Side-chain preferences at a nanobody interface with CusF

A loop tryptophan, followed closely by a pair of methionines on the adjoining strand, marked the site studied on CusF, a copper binding protein from Klebsiella. All structures were computer predictions, and each mutation's effect came from comparing modelled interfaces, with nothing measured. Residues were numbered sequentially along each chain, without an antibody scheme.

Target sequence: MNRQDDTVTTYSANGVIKTWRDNSVSIAHSPVAQLNWPAMTMNFALDDYQGEKLAAGQQVNFTFRQTDSGYALVSITAQ

Starting nanobody: QLQLVESGGGLVQPGGSLRLSCEASGSIDSIDGMAWYRQAPGKQRELVAWISSGGDTAYADSVKGRFTISRDNAKNTVYLQMNSLRPEDTAIYYCAAVDIIGSYPVFHWGKGTPVTVSS

The two are predicted to dock like this:
């Protein structure tokens, strides 16, 4: 188990879950000002996520971080 | 070799209007949407308006109600109608095409078109 890096930048967003798969979740998210992103549908890896699966269609608030291969979900809650 | 060709910038008085155009040419098979960004001197580039391939739009709070993004899907051209212009809208306006390759968004940028709002 890797130690959590206390200096890792975590970004916050909201959106709607499109598909929850074994190793990733697809979320249609609102703009992410911290990254200057428009609203997009993106896949987030679940490697760092240890919570429960949420349902497609749920409106969520979530946090994520950049990885070597993309972005990974850190936390997610239903609105 | 996606190319973005911007037009429509210029000098305008406060309260005036401009319409920007951005034609995307070349390969567009992976394009997930198009956007307008702007950069004023000494500031970071900021998102102004977005339109997805499905036609969904979003706007920065500073331009809501004044700017409208639209797209001609047959021509892969996006427009930014800018009304009620203010001096703080002065910036270089950049068109962007965004595709998502794997888990990364990839941005393709135009060269920019300057807009000056001054009395």
């Amino acid at each position: 188990m890797n130690r959590q890096d206390d200096t890792v930048t975590t970004y916050s967003a909201n959106g709607v879950i499109k598909t929850w798969r074994d190793n990733s979740v697809s979320i249609a998210h609102s703009p992410v000002a911290q990254l200057n992103w428009p609203a997009m549908t993106m896949n987030f890896a679940l490697d760092d996520y240890q919570g429960e699966k949420l349902a497609a269609g749920q409106q969520v608030n979530f946090t994520f971080r950049q990885t070597d291969s993309g972005y990974a979900l850190v936390s997610i809650t239903a609105q | 070799q996606l190319q973005l060709v911007e037009s429509g910038g210029g000098l305008v008085q406060p309260g005036g209007s401009l319409r920007l155009s951005c034609e995307a040419s070349g390969s567009i098979d992976s394009i997930d949407g198009m956007a307008w960004y702007r950069q004023a001197p000494g500031k970071q580039r900021e998102l102004v308006a977005w339109i997805s391939s499905g036609g969904d739009t979003a706007y920065a709070d500073s331009v809501k109600g004044r700017f409208t993004i639209s797209r001609d899907n047959a021509k892969n051209t996006v427009y930014l109608q800018m009304n009620s212009l203010r001096p703080e809208d002065t910036a270089i306006y950049y068109c962007a095409a965004v595709d998502i390759i794997g888990s990364y968004p990839v941005f393709h940028w135009g060269k920019g078109t300057p807009v000056t709002v001054s009395s």

In the starting model, the nanobody's framework residues Tyr37 and Arg45 hydrogen bonded to target Asn36, and its Leu47 rested on target Pro38. Trp50 of CDR2 covered target Pro38, Ala39 and Met40, while CDR3 supplied the remaining contacts. Each step was built on, and compared with, the best design so far, termed the reference.

The first step, S103N, replaced a CDR3 serine that only grazed target Met42, Asn43 and Ser69 to Tyr71. Predicted affinity increased, and the mutation was kept. The asparagine made equally light contact, but neighbouring Tyr104 gained a hydrogen bond to the backbone of target Ser69, suggesting an indirect benefit.

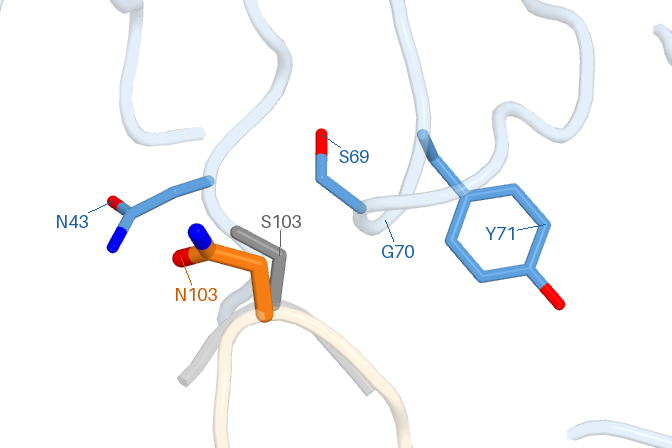
S103N, with the old side chain gray, the new one orange, and target Asn43, Ser69, Gly70 and Tyr71 blue. Dashes in these pictures mark polar contacts in a single prediction; the discussion ignores those that don't recur across predictions.

Y104Q/P105W altered adjacent CDR3 residues. Tyr104 had bonded to the target backbone from Thr67 to Gly70, and Pro105 had nestled against target Trp37, Met40 and Met42. The variant was expected to be a much weaker binder. It could not be placed reliably on CusF, and neither mutation could be singled out.

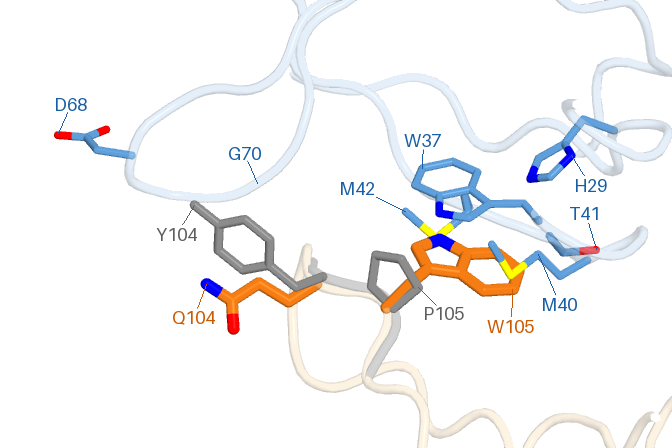
Y104Q/P105W overlaid on the reference pose, near target Trp37, Met40, Met42 and Gly70.

Also in CDR3, G102F/N103H replaced a glycine with no lasting target contact and the lightly touching asparagine. Predicted affinity decreased. The larger rings may have been hard to accommodate, although the binding orientation was too uncertain to tell.

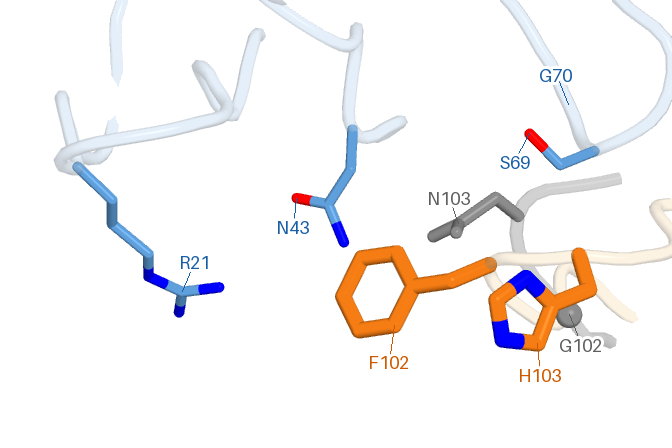
G102F/N103H overlaid on the reference pose, near target Arg21, Asn43, Ser69 and Gly70.

M34V/Y104R changed a CDR1 methionine outside the interface along with Tyr104, which lay against target Ser69 to Tyr71 besides making its backbone bonds. Predicted affinity rose, and both mutations entered the reference. Arg104 retained the bonds to target Thr67 and Asp68 and the contact with Gly70. Arginine is a good donor for backbone carbonyls, but the reduced contacts did not explain the gain, and Val34 may have contributed.

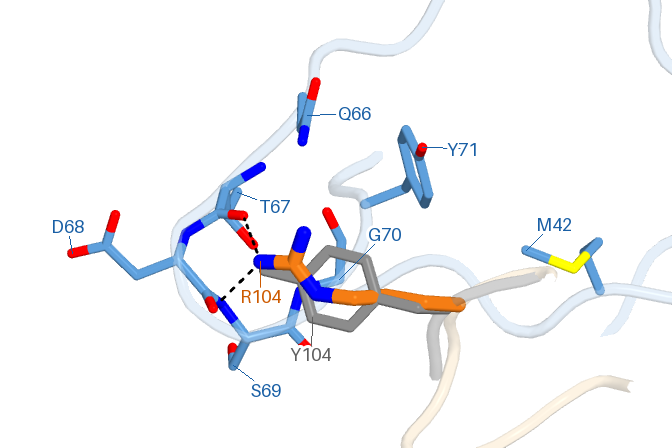
Y104R beside target Met42 and the stretch from Gln66 to Tyr71.

F107I removed the CDR3 ring that sat against target Trp37 and Pro38. A large decrease in predicted affinity followed. Isoleucine touched target Asn36 instead, and nanobody Arg45 lost its backbone hydrogen bond to that residue. A flat aromatic face probably matched the tryptophan and proline better than a branched chain did.

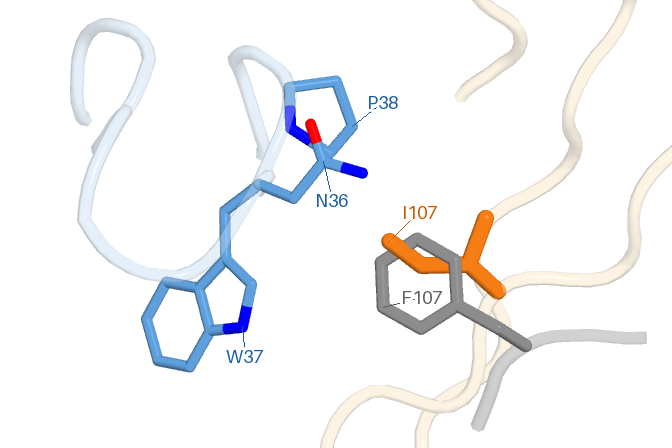
F107I with target Asn36, Trp37 and Pro38.

In CDR2, A58D replaced an alanine that had no regular partner on CusF. The result was expected to be a stronger binder and became the reference. Asp58 just reached target Pro31 and Ala39. A polar group may have suited this edge of the site, though such faint contacts left the cause unclear.

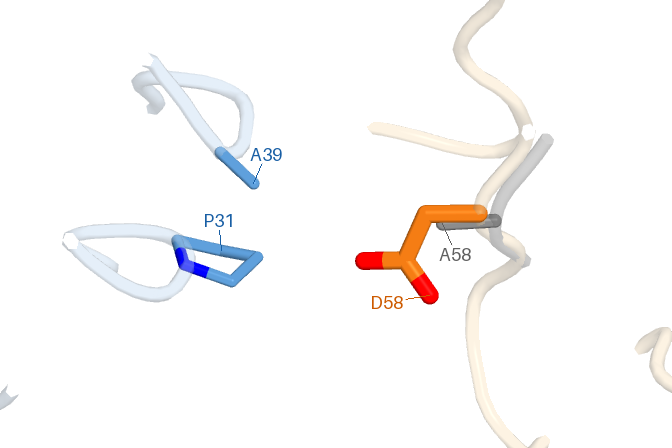
A58D with target Pro31 and Ala39.

I100F enlarged a CDR3 side chain lying across target Met40 and Met42. Predicted affinity was essentially unchanged, so isoleucine stayed. The ring engaged only Met42, suggesting that either hydrophobic residue could cover that methionine adequately.

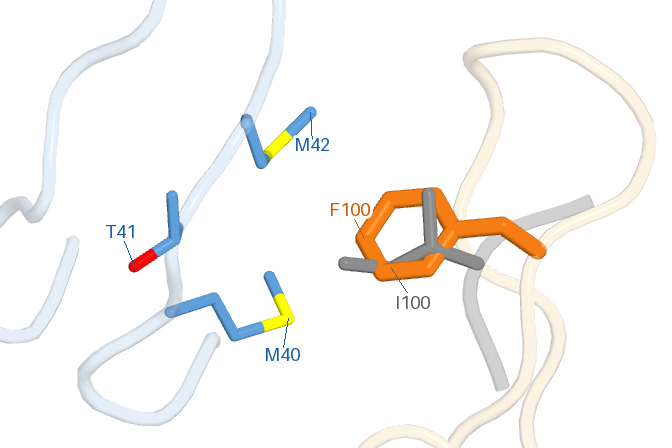
I100F with target Met40, Thr41 and Met42.

P105M exchanged the proline facing target Trp37, Met40 and Met42 for a long, flexible side chain. Predicted affinity fell sharply. Yet methionine kept those partners and added target Pro38, while nanobody Asp32, Val98 and Asn103 also gained contacts. The loss therefore seemed to arise elsewhere, perhaps in giving up the compact ring that restrained the CDR3 backbone.

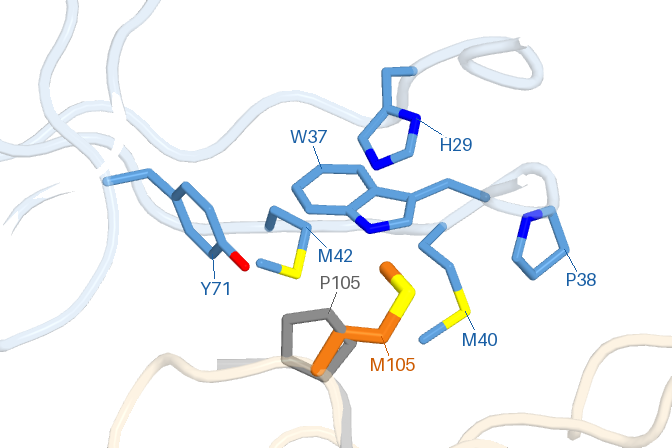
P105M with target Trp37, Pro38, Met40 and Met42.

N103D/P105S changed the same proline together with Asn103, which by then hydrogen bonded to target Asn43. This variant was expected to be a weaker binder. The nanobody shifted, bringing Asp103 to target Ser24 and leaving Ser105 with target Met42 and Asn43. Its Arg104 traded backbone bonds with target Thr67 and Asp68 for a salt bridge with Asp47, and its Ile100 left target Met42. The new polar contacts apparently did not repay those lost.

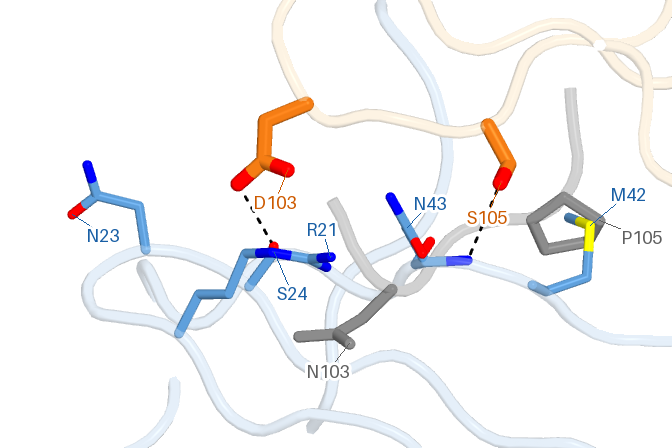
N103D/P105S with the earlier nanobody overlaid on the new pose, near target Ser24, Met42 and Asn43.

S53R/V98Y combined changes at a CDR2 serine lacking stable contacts and a CDR3 valine that brushed target Met40. Predicted affinity held about level, and neither was kept. Arg53 found no partner, whereas Tyr98 leaned on target Pro38 and Met40. Nanobody Trp50 lost its bond to the backbone of target Ala39, possibly cancelling the added packing.

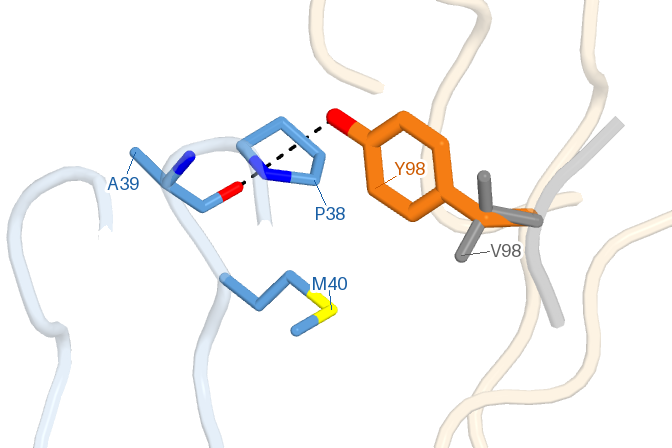
V98Y with target Pro38, Ala39 and Met40.

P105E put a carboxylate where proline had met target Trp37, Met40 and Met42. Predicted affinity decreased greatly, and no dependable binding mode emerged. Burying a charge among these nonpolar residues would probably add to the cost of losing the ring.

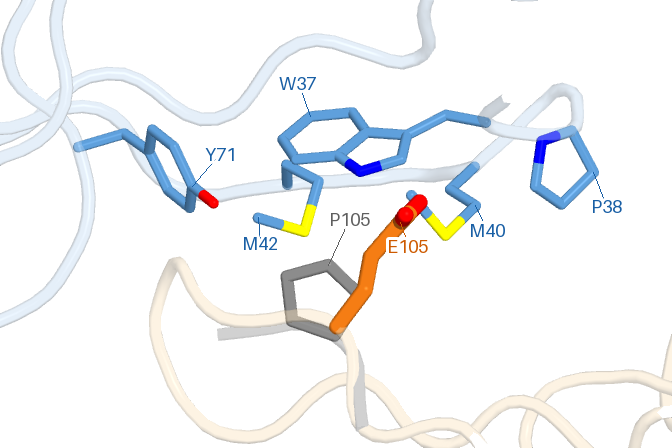
P105E overlaid on the reference pose, near target Trp37, Met40, Met42 and Tyr71.

N103T/R104L replaced the asparagine bonded to target Asn43 and the arginine bonded to target Thr67 and Asp68. Predicted affinity increased, and both mutations were carried forward. Leu104 kept only the contact with target Gly70, but Thr103 settled against target Asn43, Phe44 and Ala45 and bonded to the Tyr71 backbone through both its main chain and its hydroxyl. Nanobody Gly102 gained a backbone bond to target Asn43, while Pro105 and Trp50 added packing against target Tyr71 and Ala39, respectively. Threonine's branched shape favors an extended backbone and may have seated CDR3 along these strands, although its effect was not separated from leucine's here.

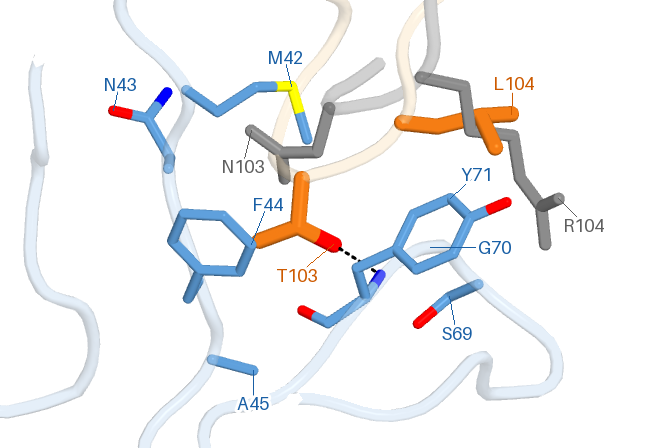
N103T/R104L with target Asn43, Phe44, Ala45, Gly70 and Tyr71.

T103S/P105L removed that threonine's methyl group and replaced the proline, by now touching target Trp37, Met40, Met42 and Tyr71. A far weaker binder was expected. Ser103 still bonded to the target backbone but lost the packing, and Leu105 missed target Tyr71. Nanobody Trp50 and Phe107 also lost contacts, suggesting a wider loosening that either mutation could have caused.

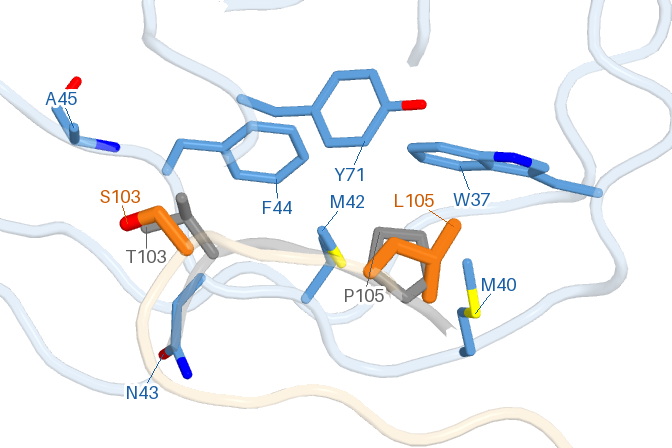
T103S/P105L with target Trp37, Met40, Met42, Ala45 and Tyr71.

G102H added a side chain to the glycine whose backbone bonded to target Asn43. Predicted affinity dropped steeply. Histidine merely skimmed Asn43, and adjacent Thr103 lost its packing against target Phe44 and Ala45 and its main-chain bond to Tyr71. Glycine's small size or backbone freedom probably allowed the loop's close approach.

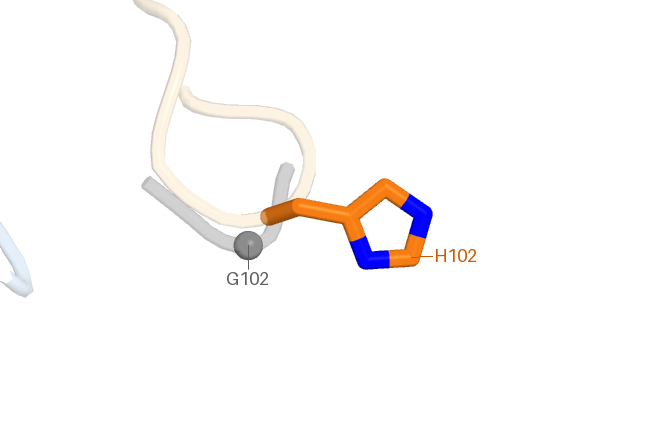
G102H in the nanobody, with no target residue near enough to be drawn.

S53K/T103N changed the unengaged CDR2 serine and the threonine lying along target Asn43 to Ala45 and bonded to Tyr71. The pair was expected to give a much weaker binder. Lys53 made no consistent contact, and Asn103 bonded only to target Asn43. Nanobody Gly102 lost its backbone bond, although Leu104 reached target Tyr71. These changes pointed to the missing threonine, without excluding an effect of lysine.

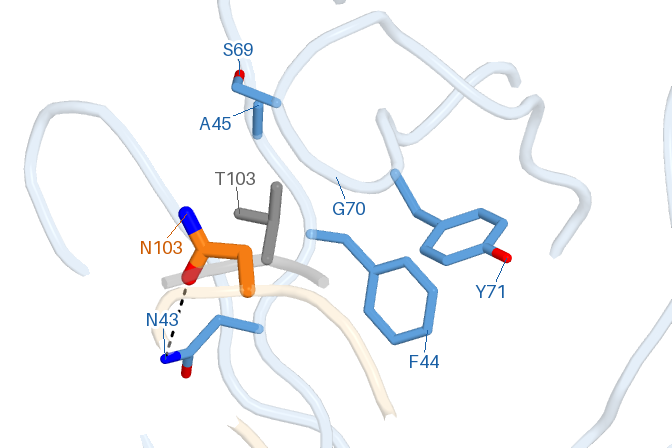
T103N with target Asn43, Phe44, Ala45 and Tyr71.

P105W, this time alone, placed an indole where proline had fitted among target Trp37, Met40, Met42 and Tyr71. The decrease in predicted affinity was large. The complex could not be modelled with confidence, plausibly because tryptophan crowded the site while also releasing the backbone restraint.

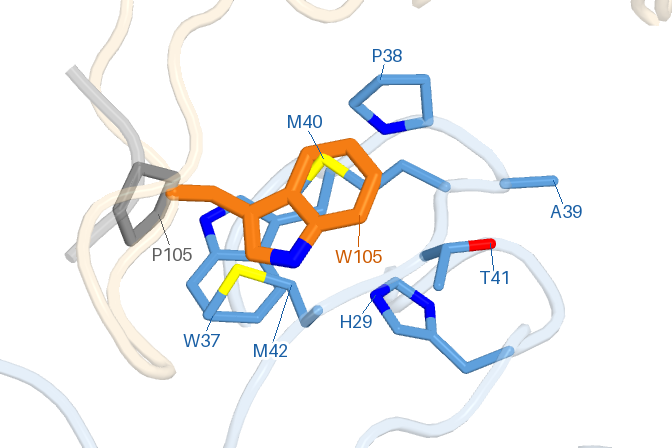
P105W overlaid on the reference pose, near target His29, Trp37, Met40 and Met42.

The best design overall was the reference established by N103T/R104L. It carried M34V/A58D/S103T/Y104L relative to the start, had a confidently modelled interface, and was expected to be a much stronger binder than the starting nanobody.

Final nanobody: QLQLVESGGGLVQPGGSLRLSCEASGSIDSIDGVAWYRQAPGKQRELVAWISSGGDTDYADSVKGRFTISRDNAKNTVYLQMNSLRPEDTAIYYCAAVDIIGTLPVFHWGKGTPVTVSS

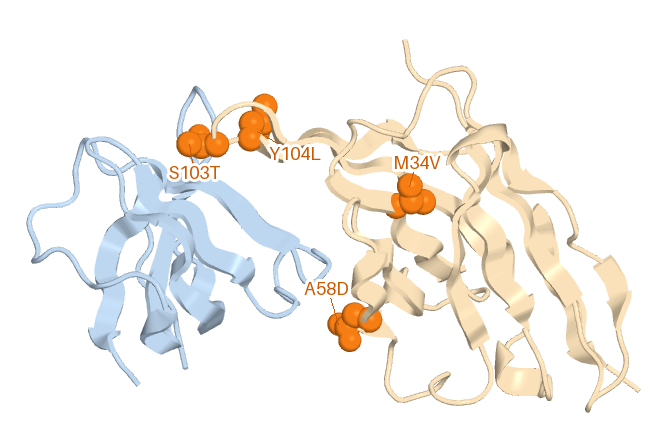
The final complex, with CusF pale blue, the nanobody pale orange, and side chains differing from the start as orange spheres.

Taken together, the predictions favored a binder whose CDR3 fitted closely over the target's tryptophan and methionines and along the adjoining strands. This meant a compact, rigid proline at 105 and an aromatic ring at 107 against target Trp37, with glycine at 102 and threonine at 103 providing backbone bonds and close packing. Nanobody Tyr37, Arg45, Leu47 and Trp50 held the target stretch from Asn36 to Met40. Position 100 accepted either hydrophobic residue tried, position 104 did not require an aromatic ring, and aspartate was preferred to alanine at 58. The models argued against replacing Pro105, adding bulk at 102, or giving up Thr103 or the ring of Phe107, even when the substitute brought additional contacts.